User: An asparagine follows a proline in one loop of my target, an actinomycete cupin type-2 domain-containing protein. How does this helical minibinder meet it?

Target: MLLIRTRDRERLTPNTIPEGYPASSVGRFRIRTDGTARFDRHHHHVPELWFVAAGAGTVTIGDQQVSVVAGDILHTPADTDHDIIAVRQELLVFWWTAPLPDGVSGAHLHRTGEQAAKHLVTVDREPNHA

Starting binder: STIIKIILLAIATILVKALKYVKKNIKKLDKKEVKKFLKESAKILKFMSKIIEDLDLDDEEKQLFERVDDLIEEVKHELNQ

The two are predicted to dock like this:
Amino acid sequence: MLLIRTRDRERLTPNTIPEGYPASSVGRFRIRTDGTARFDRHHHHVPELWFVAAGAGTVTIGDQQVSVVAGDILHTPADTDHDIIAVRQELLVFWWTAPLPDGVSGAHLHRTGEQAAKHLVTVDREPNHA
Amino acid sequence: STIIKIILLAIATILVKALKYVKKNIKKLDKKEVKKFLKESAKILKFMSKIIEDLDLDDEEKQLFERVDDLIEEVKHELNQ
Repeated sequence: MLLIRTRDRERLTPNTIPEGYPASSVGRFRIRTDGTARFDRHHHHVPELWFVAAGAGTVTIGDQQVSVVAGDILHTPADTDHDIIAVRQELLVFWWTAPLPDGVSGAHLHRTGEQAAKHLVTVDREPNHA
Repeated sequence: STIIKIILLAIATILVKALKYVKKNIKKLDKKEVKKFLKESAKILKFMSKIIEDLDLDDEEKQLFERVDDLIEEVKHELNQ
């Protein structure tokens, strides 16, 4: 598969990705600023890259809190939790997840039941954007 | 395209229910049979995913197919525990 049009199909996952593809998952997601966005703090057993195409927000990777804007690339190492805790401008993020070893699940992995429950993403409105 | 969409949504609904049942009852089920079920579920999802690319789905309809996908991976994880 040479081209993925994410406007038509927002993600390919371990169950839909072509054999031998250089990823277990690729796609895009949005975090809207309308107060309804939810996210679950999670990890995978393989690394992941996030490419911030638009917007602004606050991400956690492990114990580090990082402010992100369009043009940023984030690396989440294997077995490292990541999360989106706040959004300032509607985020559009593309992701790439490394190939999975045989028998390894691509599910969101959680260290606690509270992480498995999706939390609301806080909306941080700038005075100029309110 | 409408009749095909209705059929695929019905299949996806059944898969979600079956996968939830398997996840809830994983300890009572034969691991070999669960692995076979996961492989067949993934084949069905992969087939449907090719067809739905040409269909006009709303957000709830898309979420149903995404839920099948997520559940397959969740059951796979539970199986490895």

Reply: That asparagine is N15, and the binder's D69 and E73, on helix 3, hydrogen-bond to it. Helix 3 also reaches the target's E10, R11 and T13 and a second loop, G103 to L109. On helix 2, L45 and K46 rest against target T16, and E53 forms a salt bridge with target R9. All structures and binding outcomes here are computed from models, not measured.

User: What does S49G/D69N do to the binder?

Reply: It is a large predicted loss, with no reliable placement on the target. S49 only grazes target R9 and T16, while D69 hydrogen-bonds to T13 and N15. Glycine can loosen a helix and asparagine removes a charge, but this candidate cannot separate those effects.

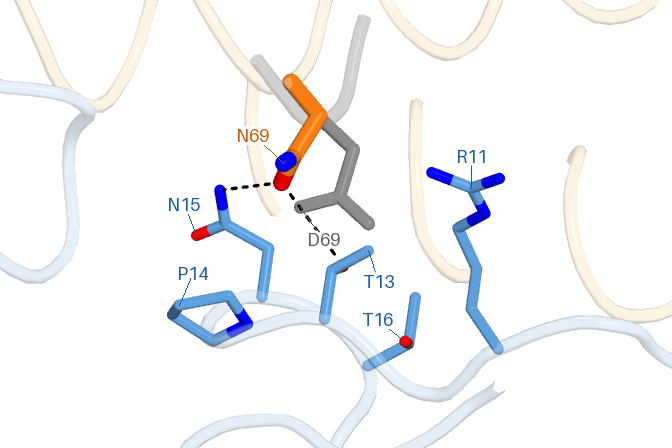
D69N beside target R11 and T13 to T16, with the old side chain gray, the new one orange and target residues blue. Throughout, dashed lines are the polar contacts of just the one model drawn; a bond that most other predictions lack is treated as absent in the text.

User: What about E66Y, on helix 3?

Reply: The modelled interface improves, making this the best design so far. E66 puts a negative charge near the target's own negative E10. Tyrosine still lies against R11 and now hydrogen-bonds to both the side chain and backbone of E10. Replacing repulsion with hydrogen bonding probably explains the gain.

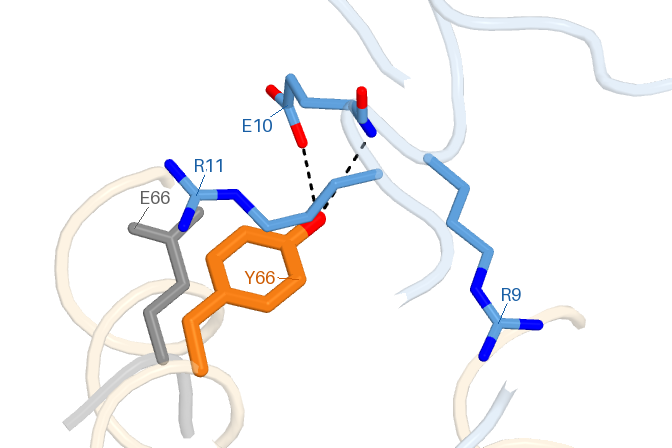
E66Y with target R9, E10 and R11.

User: With Y66 in place, how does E73H fare?

Reply: It is a far poorer predicted binder and finds no dependable pose. E73 spans both target loops, lying against P14, G106 and A107 and hydrogen-bonding to N15 and the G106 backbone. A shorter, rigid histidine may be unable to make those connections.

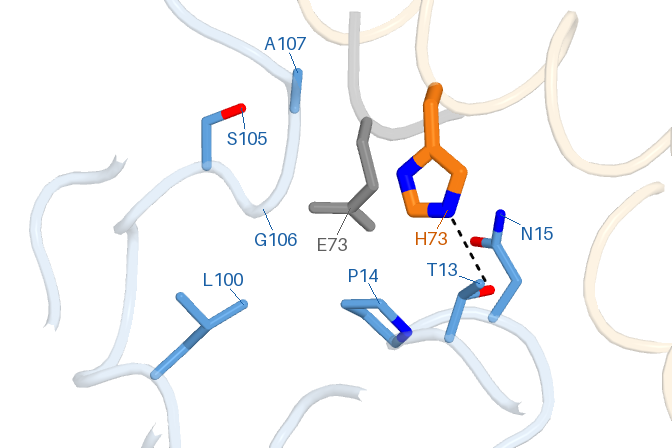
E73H among target T13 to N15, L100 and S105 to A107.

User: And D59L/K62S?

Reply: The pair is predicted to diminish binding. Leucine removes the like-charge pairing of D59 with target E10 but only skims D8 and R9. Serine gives up the faint contact K62 has with R7, D8 and E10. This highly charged patch may prefer charged neighbors, though neither mutation can be singled out.

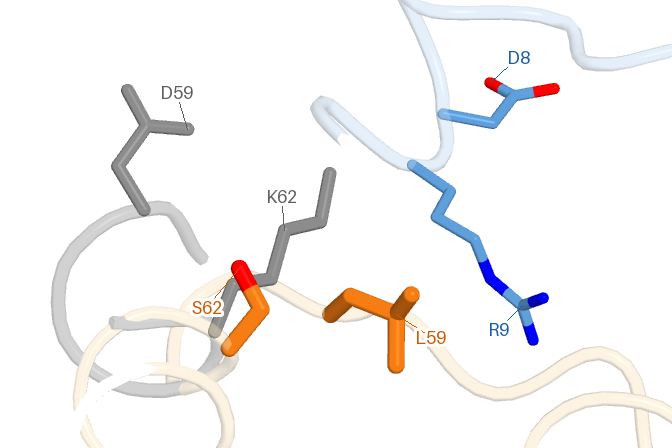
D59L/K62S near target D8 and R9, with the old binder laid onto the new pose.

User: What happens with L45Y/D69Y?

Reply: The modelled interface deteriorates sharply, leaving no trustworthy pose. L45 leans on target T16, and D69 fits against T13 and N15 with hydrogen bonds to both. Either new ring might crowd this loop, and the pair alone doesn't show which.

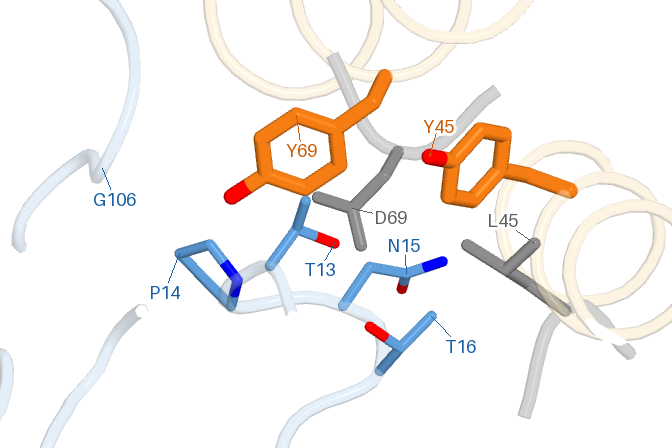
L45Y/D69Y with target T13 to T16 and G106.

User: Does S41A, on helix 2, matter?

Reply: Predicted binding is essentially unchanged. Neither serine nor alanine makes lasting contact with the target, so a small swap here plausibly has little to act on. The design keeps S41.

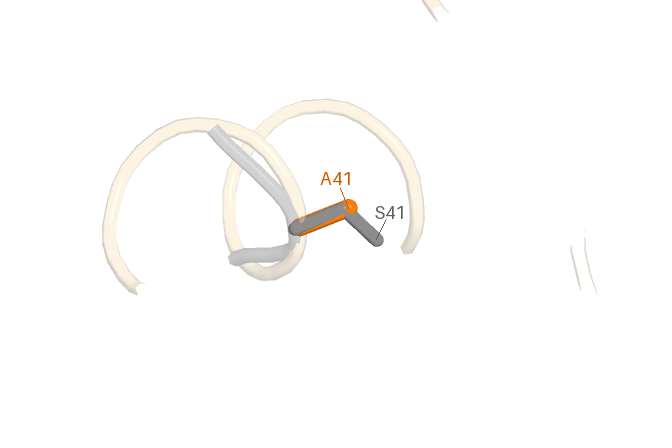
S41A, with no target residue close enough to draw.

User: How about E73L/K76Q?

Reply: That is a predicted loss. Leucine sits against target P14, N15 and A107 but lacks the hydrogen bonds of E73. K76 lies along G103 to S105 and bonds to the V104 backbone, whereas glutamine merely brushes N15. Both mutations shed contacts with the second loop, so either could contribute.

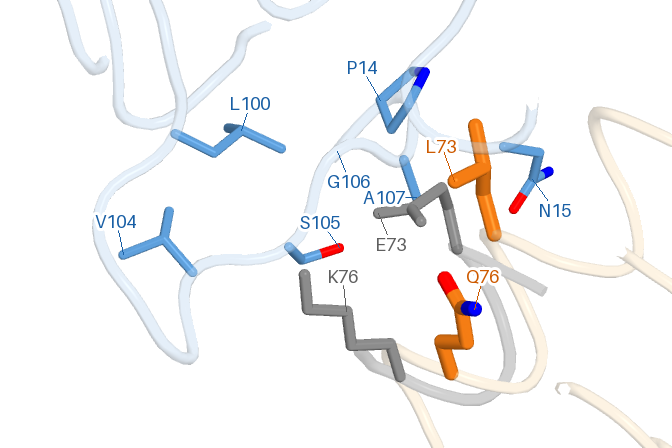
E73L/K76Q with target P14, N15, L100 and V104 to A107.

User: What does E73Y give?

Reply: A much poorer predicted binder, which cannot be placed with confidence. Histidine and tyrosine both disrupt the pose, while the leucine candidate retains one. That suggests the space between target P14 and G106 suits a flexible side chain better than a ring, especially one with glutamate's hydrogen bonds.

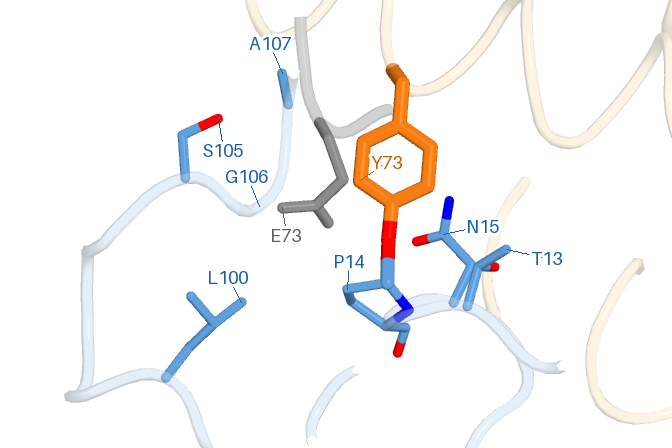
E73Y among target T13 to N15, L100 and S105 to A107.

User: And D69Y alone?

Reply: It is predicted to diminish binding greatly, with no credible pose. Tyrosine is probably too large for aspartate's place against target T13 and N15. This mutation would be enough to account for the L45Y/D69Y result, which leaves the effect of L45Y open.

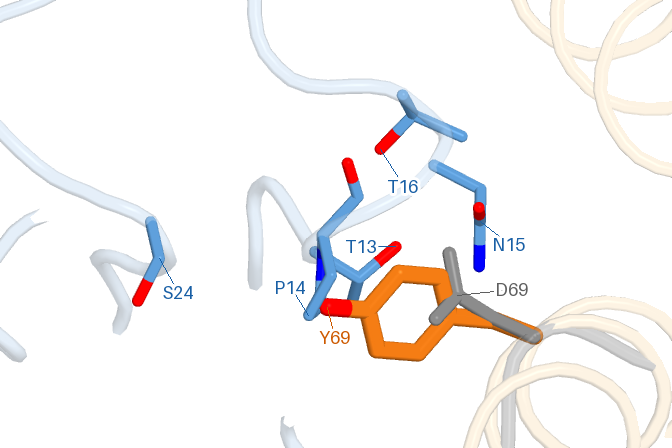
D69Y laid onto the earlier design's pose, with target T13 to T16 and S24.

User: What comes of K62N/E74P?

Reply: A steep predicted loss, and the placement becomes uncertain. Both original residues are peripheral, K62 near target R7, D8 and E10, and E74 near A107. Proline lacks the backbone NH a helix needs and could distort helix 3 right beside E73, but K62N may contribute too.

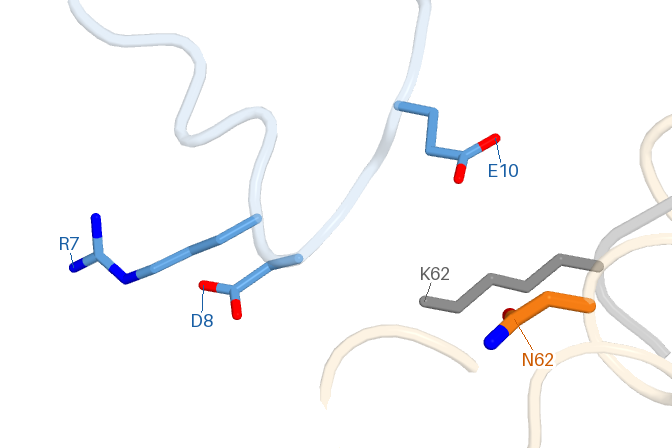
K62N near target R7, D8 and E10.

User: How does E73Y/N80H compare?

Reply: It is a far poorer predicted binder than the best design so far, again without a settled pose. N80 normally hydrogen-bonds to the backbone of target G103. Since E73Y alone has the same effect, all we learn about H80 is that it does not compensate.

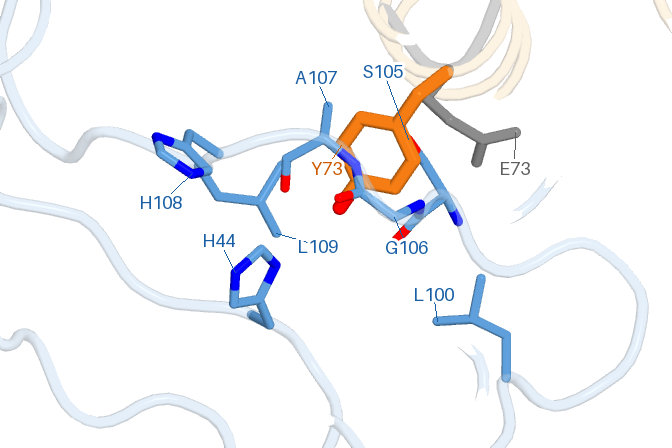
E73Y laid onto the earlier design's pose, with target H44, L100 and S105 to L109.

User: What about Y66T?

Reply: The modelled interface deteriorates. Threonine still touches target R11, but the hydrogen bonds to E10 disappear. Both residues are neutral and carry a hydroxyl, so avoiding repulsion seems to be only part of tyrosine's advantage. Its reach probably matters too.

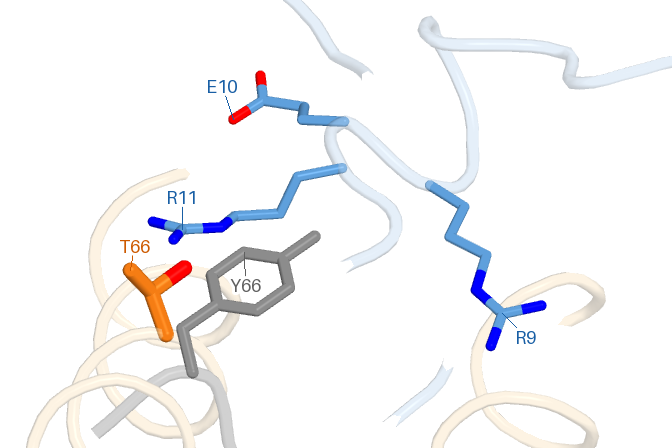
Y66T with target R9, E10 and R11.

User: And D69N by itself?

Reply: Predicted binding holds about level, and D69 stays. Asparagine has nearly aspartate's shape and keeps the hydrogen bonds to target T13 and N15, so the charge appears dispensable here. That points toward S49G in the earlier pair, although that candidate also lacks Y66.

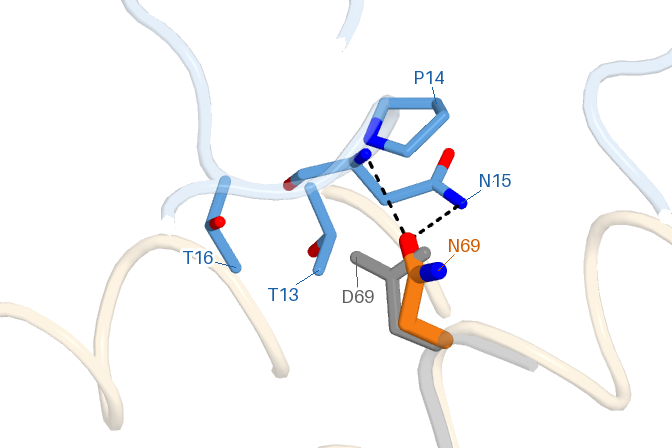
D69N with target T13 to T16.

User: What does D69Q/K76Y do?

Reply: It brings a large predicted loss, with no clear way to dock. Glutamine is a carbon longer than asparagine and may overshoot target T13 and N15. Tyrosine replaces the lysine lying along G103 to S105. Either change could be responsible.

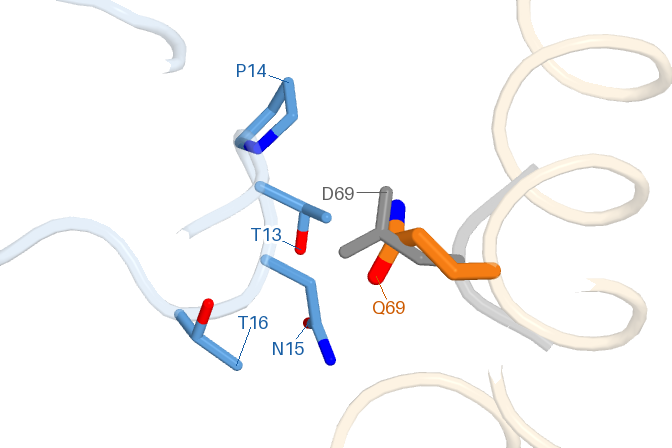
D69Q with target T13 to T16.

User: How about E40K/F47K, on helix 2?

Reply: The pair is predicted to boost binding, and both mutations join Y66 in the best design so far. Neither position holds contact with the target before or after, so the contacts don't explain it. The binder becomes more positive, which might affect long-range attraction or its own fold, but neither mutation can take the credit alone.

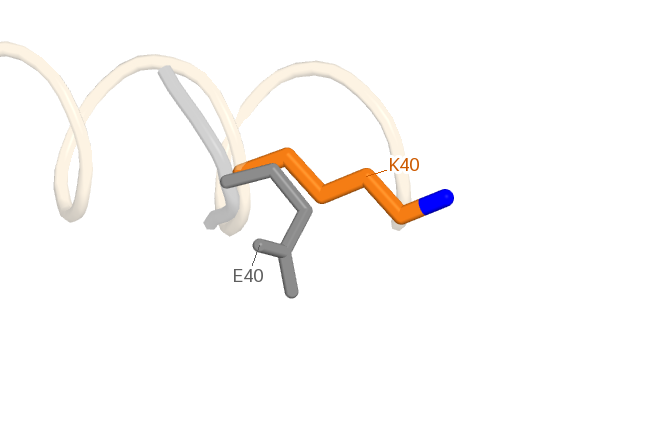
E40K, with no target residue close enough to draw.

User: On that design, what does L45Y do?

Reply: It gives a better predicted binder and is carried forward. Tyrosine rests on target T16 as leucine does, with a broader face. Elsewhere, binder D59 and D69 gain salt bridges to target R32 and R11, while A42 and S49 lose contact with N15 and T16. The ring may seat the binder a little differently.

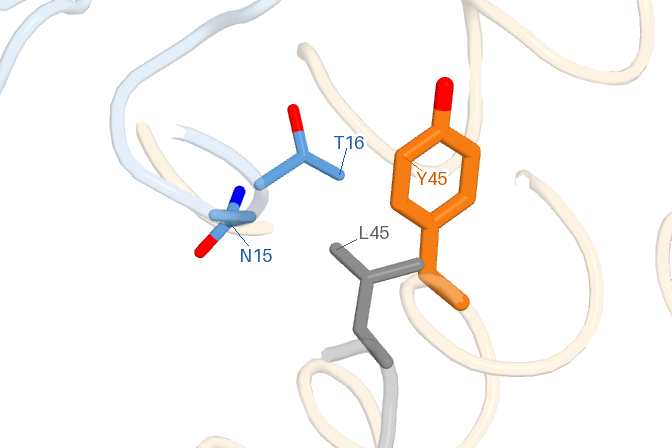
L45Y beside target N15 and T16.

User: And Y45Q?

Reply: The modelled interface deteriorates badly. Glutamine loses target T16 and only grazes N15. Binder A42 and K46 gain hydrogen bonds to N15, but D69 loses its salt bridge to R11. Given that leucine and tyrosine both reach T16, this position seems to need a substantial nonpolar surface.

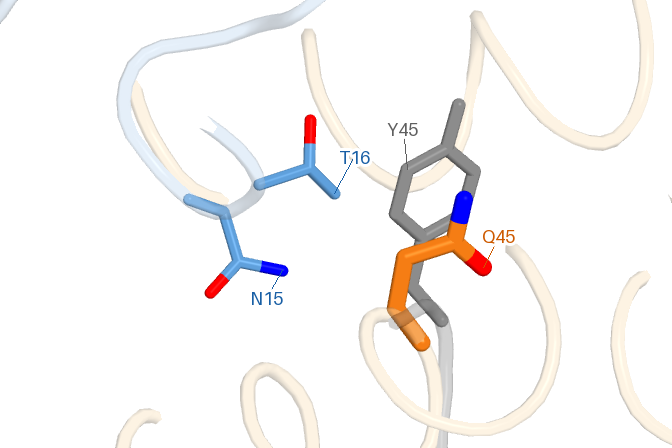
Y45Q beside target N15 and T16.

User: What is the effect of D69S?

Reply: Predicted binding falls a long way. Serine still hydrogen-bonds to target T13 and N15, but the salt bridge to R11 goes, as does the bond from this residue's backbone to N15. Binder D70 also loses its bridge to R11, and Y66 its hydrogen bonds to E10 and R11. Because neutral asparagine is tolerated in an earlier design, serine's shortness may matter more than its lack of charge.

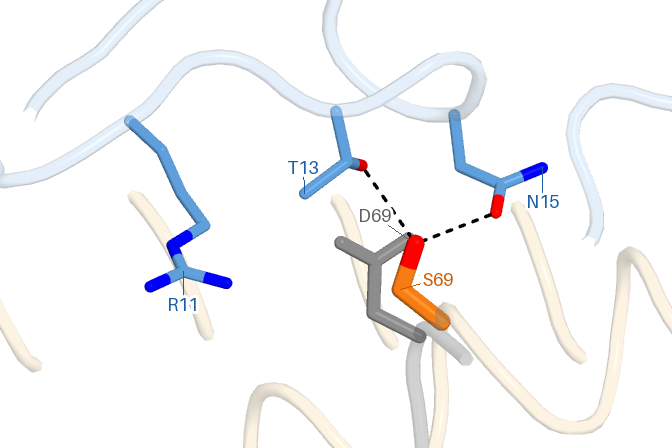
D69S with target R11, T13 and N15.

User: What about E74F?

Reply: This candidate is a poorer predicted binder. Phenylalanine, like glutamate, hardly meets target S105 and A107, and the backbone of binder D69 loses its hydrogen bond to N15. The ring may be left exposed with little to cover, though the contacts explain the loss only weakly.

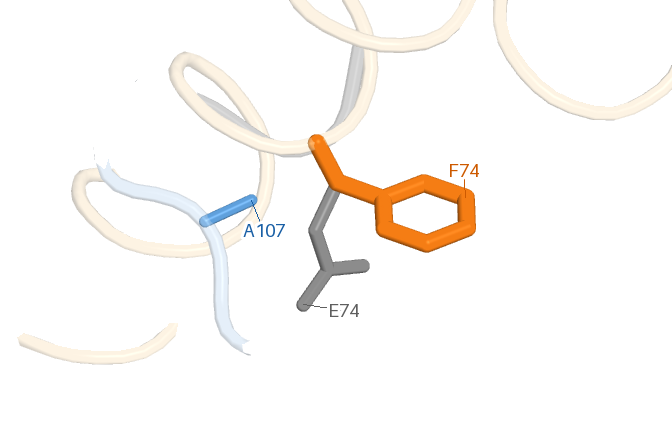
E74F near target A107.

User: Which design comes out best overall?

Reply: The one carrying E40K/L45Y/F47K/E66Y. It is a far better predicted binder than the start, and its interface is modelled with confidence.

Final binder: STIIKIILLAIATILVKALKYVKKNIKKLDKKEVKKFLKKSAKIYKKMSKIIEDLDLDDEEKQLFYRVDDLIEEVKHELNQ

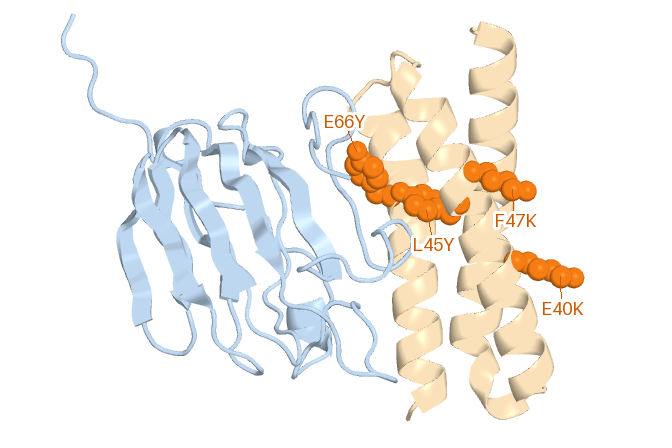
The final complex, with the target pale blue, the binder pale orange and the side chains that differ from the start as orange spheres.

User: So what does this target want from a binder?

Reply: The predictions favor a helix that offers well-fitted polar side chains to the loops around target N15 and G106. Binder position 69 needs aspartate's size and shape to meet T13 and N15, with asparagine tolerated. Position 73 does best as glutamate, linking N15 to S105 and G106.

Tyrosine is favored on the flanks, at 66 to hydrogen-bond with target E10 and at 45 to cover T16. In the final model, charges complement the target: binder E53 pairs with R9, D59 with R32, K62 with E10, and D69 and D70 with R11. Binder I72 and K76 also meet N15, while H77 and N80 reach L109 and G103. Lysines at 40 and 47 are favored as a pair, for reasons that remain unclear.

The predictions argue against rings at 69, 73 or 74, serine at 69, glutamine at 45, and an acidic or short side chain at 66. Glycine at 49 and proline at 74 also look risky within their helices, though each appears only alongside another mutation.